A tyrosine stands out on this target: a broad aromatic ring on a helix, with two glutamines one turn before it and the edge of a strand close by. What should a binder put against such a mixed surface?

The target is the cell division protein BolA, from unclassified Gammaproteobacteria: MNIKSIEDELQNAFPDSQIRVSSEGKLLKLNIKALQFKNITKVKRQQMIYAVINHRIKTGEVHAVSISATGPNEVEK

The binder is a nanobody, and this is the starting design: EVQLVESGGGLVQPGGSLRLSCAASGRTSSIHAMAWFRQAPGQEREFVAGIILSSGSTLYADSVRGRFTNSRDNSKNTLYLQMNSLRAEDTAVYYCAAQLLGEYPGVIFIDGLDYWGQGTLVTVSS

Every structure and every outcome here is computed by a prediction model; no assay has measured any of them. Numbers simply count along each chain, not by an antibody scheme. The tyrosine is the target's Y50, the glutamines its Q46 and Q47. The model offers no trustworthy pose for the starting design, so what its loops touch is unknown.

What happens when I108M+F109P changes two neighbors in the binder's CDR3? Both old residues are hydrophobic, and their contacts are unknown.

Result: The mutant ranks worse, and the starting design remains the working design. Its pose is no clearer. Proline may stiffen the loop unhelpfully, but the pair cannot be separated.

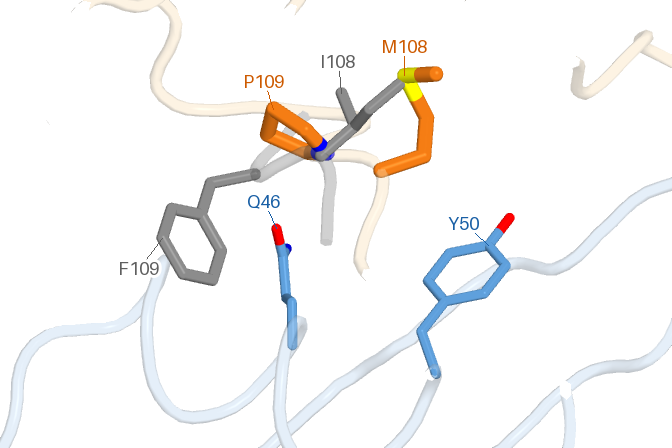
Close-up of I108M+F109P near the target's Q46 and Y50, with the old side chains gray, the new ones orange and the target's residues blue. Throughout, dashed lines are the polar contacts of just the one model drawn; a bond that most other predictions lack is treated as absent in the text.

Does a large aromatic suit CDR3 position 107? V107Y replaces a small hydrophobic residue whose partners are unresolved.

Result: Predicted binding is weaker, so V107 stays. No reliable contacts emerge; tyrosine's extra bulk is a possible reason.

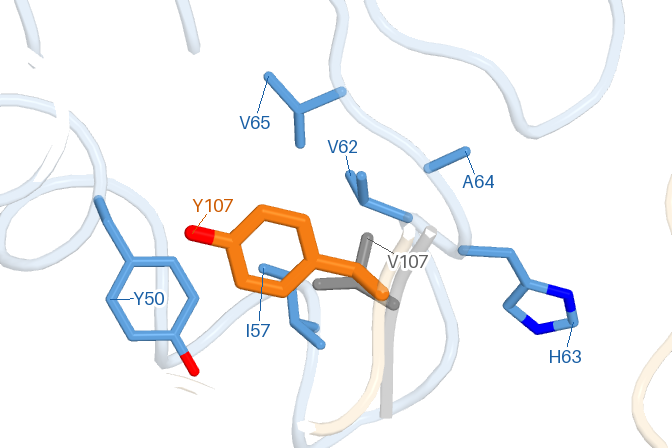
Close-up of V107Y, with the target's Y50, I57, V62, H63, A64 and V65 drawn.

And if the same tyrosine comes with a polar neighbor, as V107Y+I108Q? Again, the contacts of the old pair are unknown.

Result: The predicted effect is negative, and neither substitution is kept. With no dependable pose, the contacts explain nothing; glutamine's polarity may suit position 108 poorly.

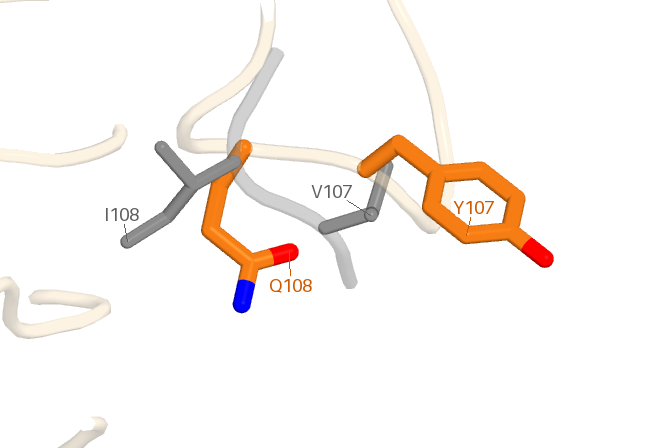
Close-up of V107Y+I108Q, the old binder laid onto the new pose, with no target residue near enough to be drawn.

Can CDR2 take a positive charge while CDR3 takes a ring? L59R+I108Y replaces two hydrophobic residues, neither with a known partner.

Result: This mutant is expected to be a weaker binder, and the working design is unchanged. The placement remains uncertain. Arginine's charge may be costly where leucine stood, though the tyrosine could equally be at fault.

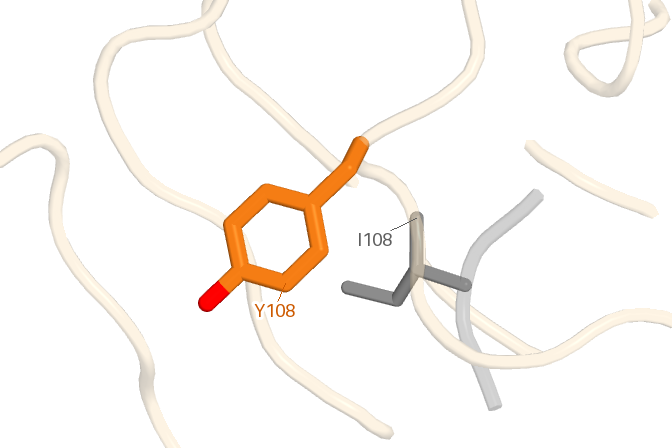
Close-up of I108Y from the L59R+I108Y mutant, the old binder laid onto the new pose, with no target residue near enough to be drawn.

What if both changes stay hydrophobic? L59F+V107M enlarges one CDR2 and one CDR3 side chain, with the old contacts still unknown.

Result: A predicted loss, so L59 and V107 remain. The pose is still unreliable. Added size may be the problem, since polarity hardly changes.

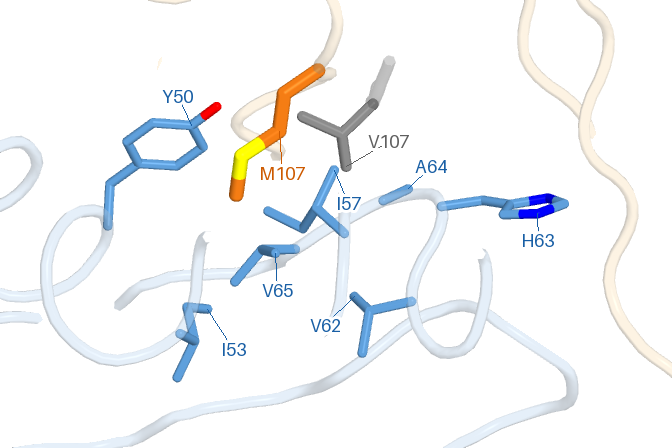
Close-up of V107M from the L59F+V107M mutant, with the target's Y50, I53, I57, V62, H63, A64 and V65 drawn.

Does S57H+I108L do anything useful? It puts an aromatic, polar ring in CDR2 for a small serine, and swaps isoleucine for its isomer in CDR3. Neither old residue has a known contact.

Result: Predicted binding is about the same, and the substitutions are not carried forward. No trusted contacts appear. Leucine matches isoleucine in size and polarity, which may be why little changes.

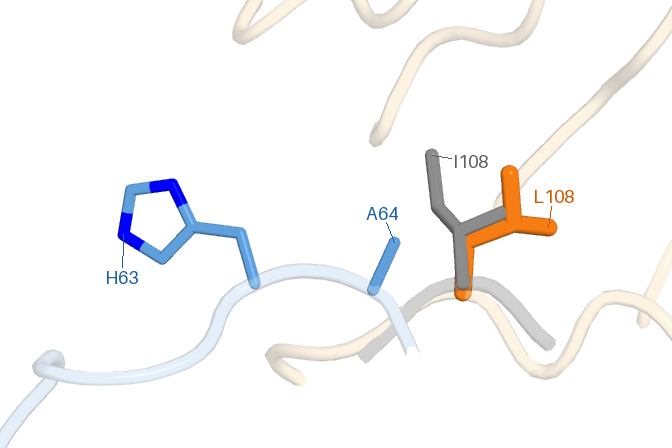
Close-up of I108L from the S57H+I108L mutant, with the target's H63 and A64 drawn.

Is the aromatic ring at CDR3 position 104 needed? Y104N swaps it for a small polar amide; the tyrosine's partners are not yet resolved.

Result: The mutant ranks worse, and Y104 stays. The pose remains unclear, but losing the aromatic surface is a plausible reason.

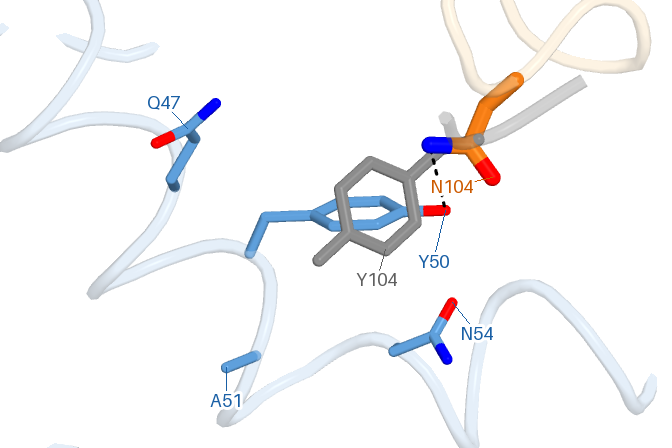
Close-up of Y104N, with the target's Q47, Y50, A51 and N54 drawn.

What do two larger hydrophobic residues bring? S57I+E103F replaces a small polar residue in CDR2 and an acid in CDR3, both without known contacts.

Result: Predicted binding is stronger, and this mutant becomes the working design. A trusted pose appears: the binder's I57 rests against the target's H63, and F103 lies on the target's Q47. Added hydrophobic surface probably helps, but the shares of the two substitutions are unknown.

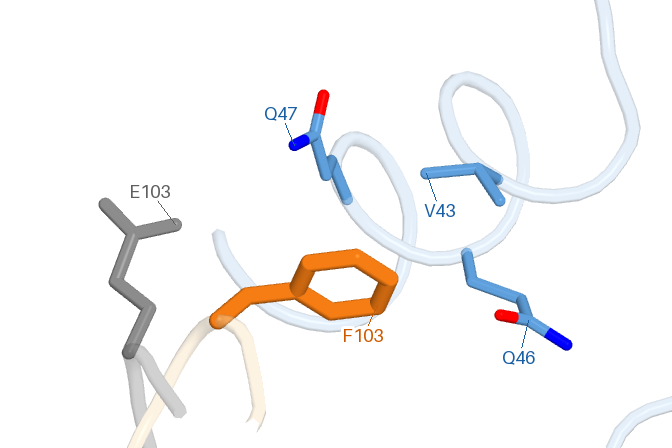
Close-up of E103F from the S57I+E103F mutant, with the target's V43, Q46 and Q47 drawn.

Would more polar rings improve on these contacts? I57H+F109Y changes the CDR2 isoleucine touching the target's H63 and a CDR3 phenylalanine lying against the target's V65.

Result: It is expected to be a weaker binder, so both old residues stay. H57 keeps the contact with H63 and adds a hydrogen bond, while L59 gains A64, yet Y109 meets V65 only loosely. The new polar bond seems not to repay the cost, which the contacts do not fully explain.

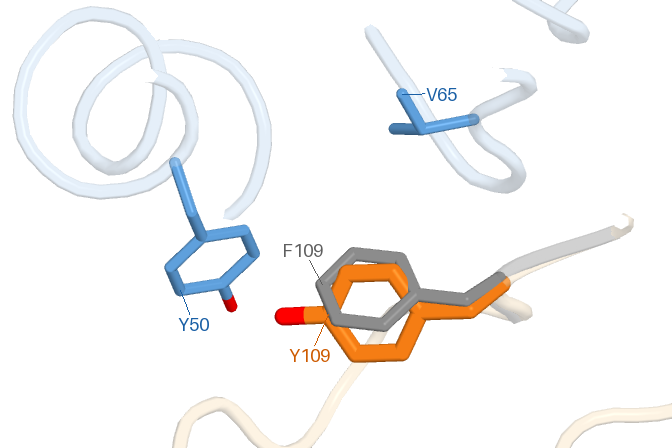
Close-up of F109Y from the I57H+F109Y mutant, with the target's Y50 and V65 drawn.

How much rests on I108 and D111? I108T+D111S alters both CDR3 residues. I108 pairs backbone to backbone with the target's H63 and V65 and covers A64; D111's side chain hydrogen-bonds to S66 and to the backbone of I67.

Result: The predicted loss is large, and the working design stands. The trusted pose disappears, taking every dependable contact with it. Loss of the acid's charge is a likely contributor, though the threonine may share the blame.

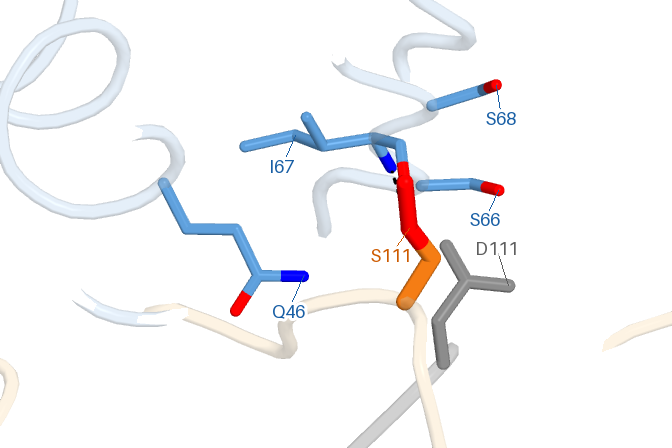
Close-up of D111S from the I108T+D111S mutant, with the target's Q46, S66, I67 and S68 drawn.

Can a long, charged side chain replace the ring at position 104? In Y104R, the outgoing CDR3 tyrosine lies against the target's Y50.

Result: Predicted binding is weaker, and the tyrosine is retained. Arginine still covers Y50 and adds a hydrogen bond to the target's N54. That gain apparently fails to offset the missing aromatic ring.

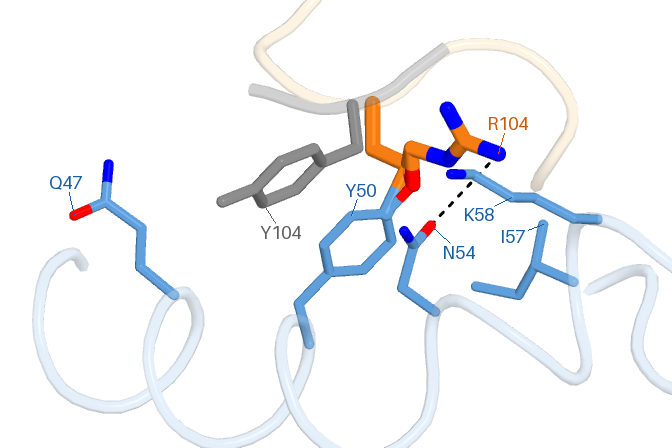
Close-up of Y104R, with the target's Q47, Y50, N54, I57 and K58 drawn.

What follows from trimming one CDR3 side chain and lengthening another? F109V+D111E starts from F109 against the target's V65 and from D111 bonded to S66 and the backbone of I67.

Result: The mutant ranks better and becomes the working design. V109 touches V65 only lightly, but E111 keeps both hydrogen bonds and also lies against S66 and I67, while framework F47 gains L27. The longer acid's extra reach is a reasonable explanation, not proof of which substitution matters.

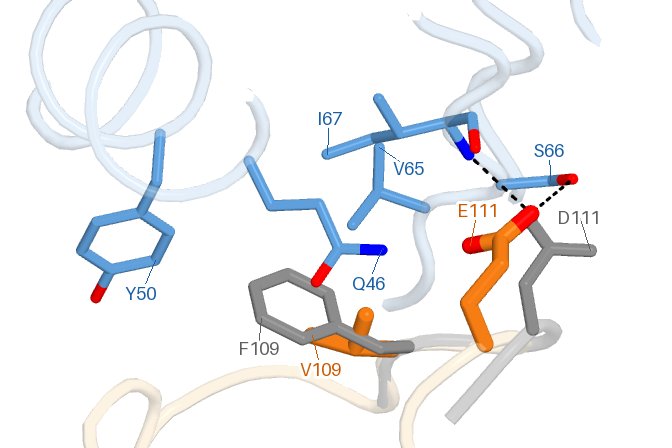
Close-up of F109V+D111E, with the target's Q46, Y50, V65, S66 and I67 drawn.

Can CDR2 be reshaped without changing its hydrophobic character? I57V+L59F shortens the residue on the target's H63 and enlarges the one covering H63 and A64.

Result: The predicted effect is strongly negative, and neither substitution is kept. V57 has only a slight hold on H63, though F59 keeps both partners. Y104 gains Q46 and P105 a backbone bond to Y50, while F47 loses L27 and D62 loses its backbone bond to E24. Valine's smaller size may weaken the fit, but the pair is not separated.

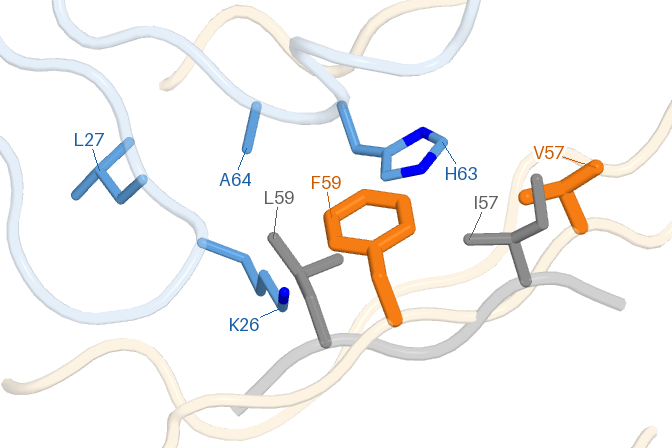
Close-up of I57V+L59F, with the target's K26, L27, H63 and A64 drawn.

What remains if position 104 becomes very small? Y104S removes a CDR3 ring that lies on the target's Y50 and hydrogen-bonds to the backbone of Q47.

Result: A predicted loss; the tyrosine stays. Serine still meets Y50, and F103 now reaches it too, but the bond to Q47 is gone. Serine offers far less surface, a likely reason.

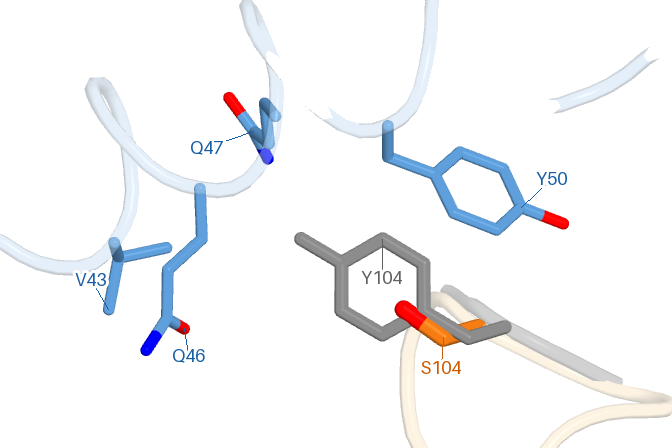
Close-up of Y104S, with the target's V43, Q46, Q47 and Y50 drawn.

Is the longer acid worth keeping if valine grows to isoleucine? V109I+E111D changes a light contact with the target's V65 and a glutamate that bonds to S66 and the backbone of I67 while covering both.

Result: This mutant ranks worse and is set aside. I109 touches V65 no more firmly, D111 keeps only the bond to the backbone of I67, and F47 loses L27. The shorter acid's reduced reach may explain it.

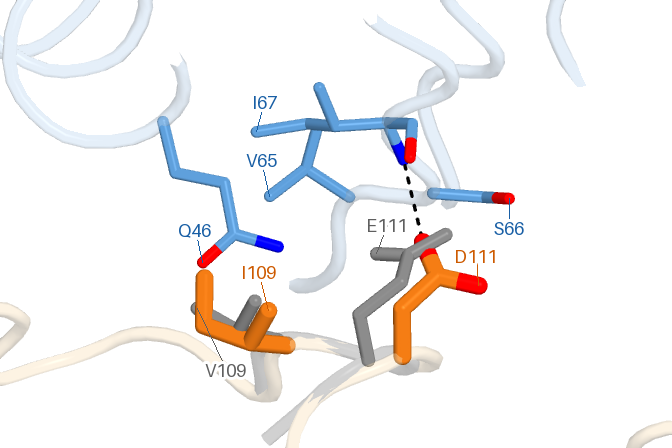
Close-up of V109I+E111D, with the target's Q46, V65, S66 and I67 drawn.

Does CDR3 position 105 have more to offer? P105H replaces a proline with no steady target contact by a polar, aromatic residue.

Result: It is expected to be a stronger binder and becomes the working design. The backbone of H105 hydrogen-bonds to the target's Y50, and F103 now covers Y50 as well as Q47. The added aromatic contact from F103 may help; the histidine's own ring shows no contact that would explain the gain.

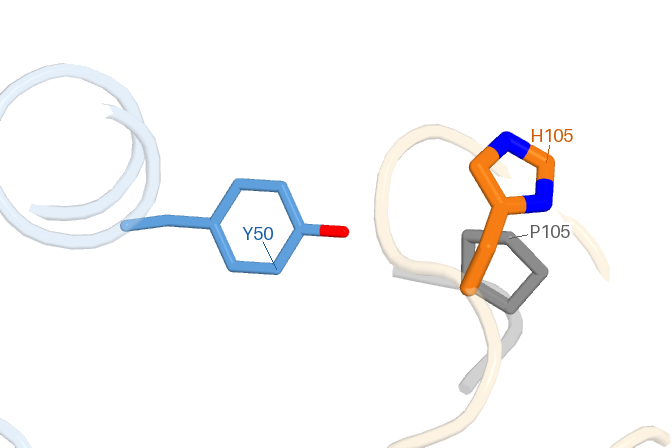
Close-up of P105H, with the target's Y50 drawn.

Does a hydroxyl on the neighboring ring matter? F103Y alters the CDR3 phenylalanine that covers the target's Q47 and Y50.

Result: Predicted binding is essentially unchanged, and F103 is kept. Y103 holds both partners, though L59 loses A64. The shared aromatic ring probably accounts for the similarity.

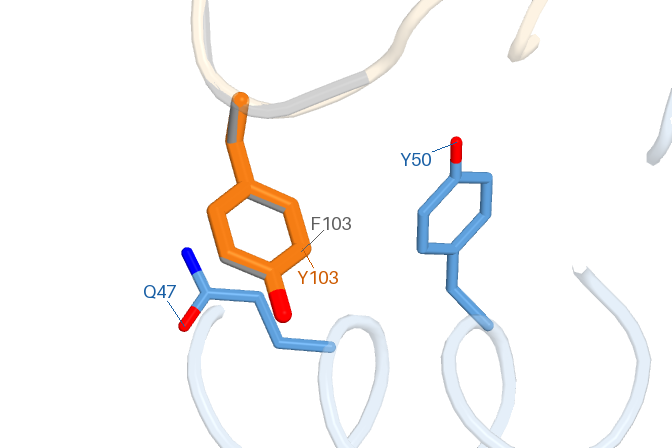
Close-up of F103Y, with the target's Q47 and Y50 drawn.

Can the acid at position 111 give way to a hydrophobic residue while the ring at 104 is lost? Y104S+E111I removes the tyrosine on the target's Y50 and the glutamate bonded to S66 and the backbone of I67.

Result: Predicted binding is much weaker, and both old residues stay. No trustworthy pose survives. Isoleucine cannot replace the acid's charge and side-chain hydrogen bonds, a likely reason, though the serine contributes an unknown share.

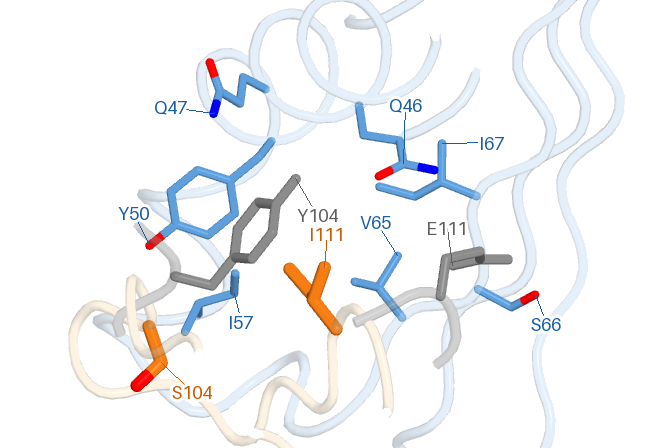
Close-up of Y104S+E111I, the variant laid onto the earlier design's pose, with the target's Q46, Q47, Y50, I57, V65, S66 and I67 drawn.

The overall best is therefore the mutant that brought in H105. It carries S57I+E103F+P105H+F109V+D111E and is predicted to bind far better than the starting design: EVQLVESGGGLVQPGGSLRLSCAASGRTSSIHAMAWFRQAPGQEREFVAGIILSSGITLYADSVRGRFTNSRDNSKNTLYLQMNSLRAEDTAVYYCAAQLLGFYHGVIVIEGLDYWGQGTLVTVSS

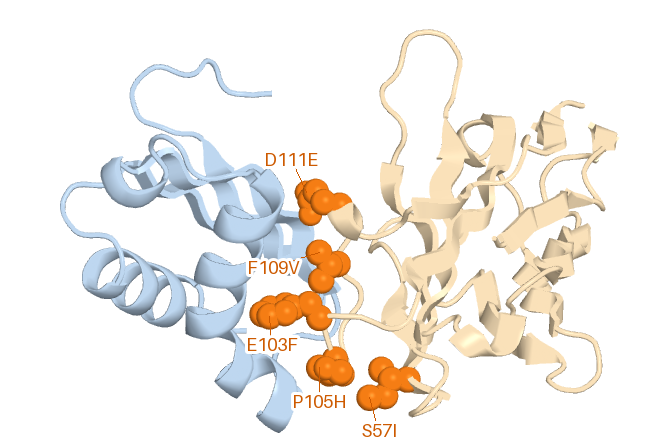
The whole final complex, target pale blue and binder pale orange, with the side chains that differ from the start as orange spheres.

What does this target want from a binder? The predictions favor aromatic rings against the helix: tyrosine at 104, where asparagine, arginine and serine all rank worse, and phenylalanine or tyrosine at 103. Histidine at 105 ranks above proline, with its backbone meeting the target's Y50.

Along the strand, the predictions favor an acid at 111, facing the target's S66 and I67. Glutamate looks better than aspartate, although position 109 changed alongside it each time; serine and isoleucine appear only in mutants that fare far worse. Valine at 109 is favored with the same doubt. V107 and I108 are best left alone: no replacement ranks better, and I108 pairs with the strand through its backbone. In CDR2, isoleucine at 57 and leucine at 59 suit the target's H63 and A64, though every test there was paired with another change.

What is best avoided? Losing the ring at 104 or the acid at 111, and assuming that one new hydrogen bond repays a lost fit. One untested concern remains: the binder's D62 sits near the target's E24, like charge beside like, even as its backbone bonds there.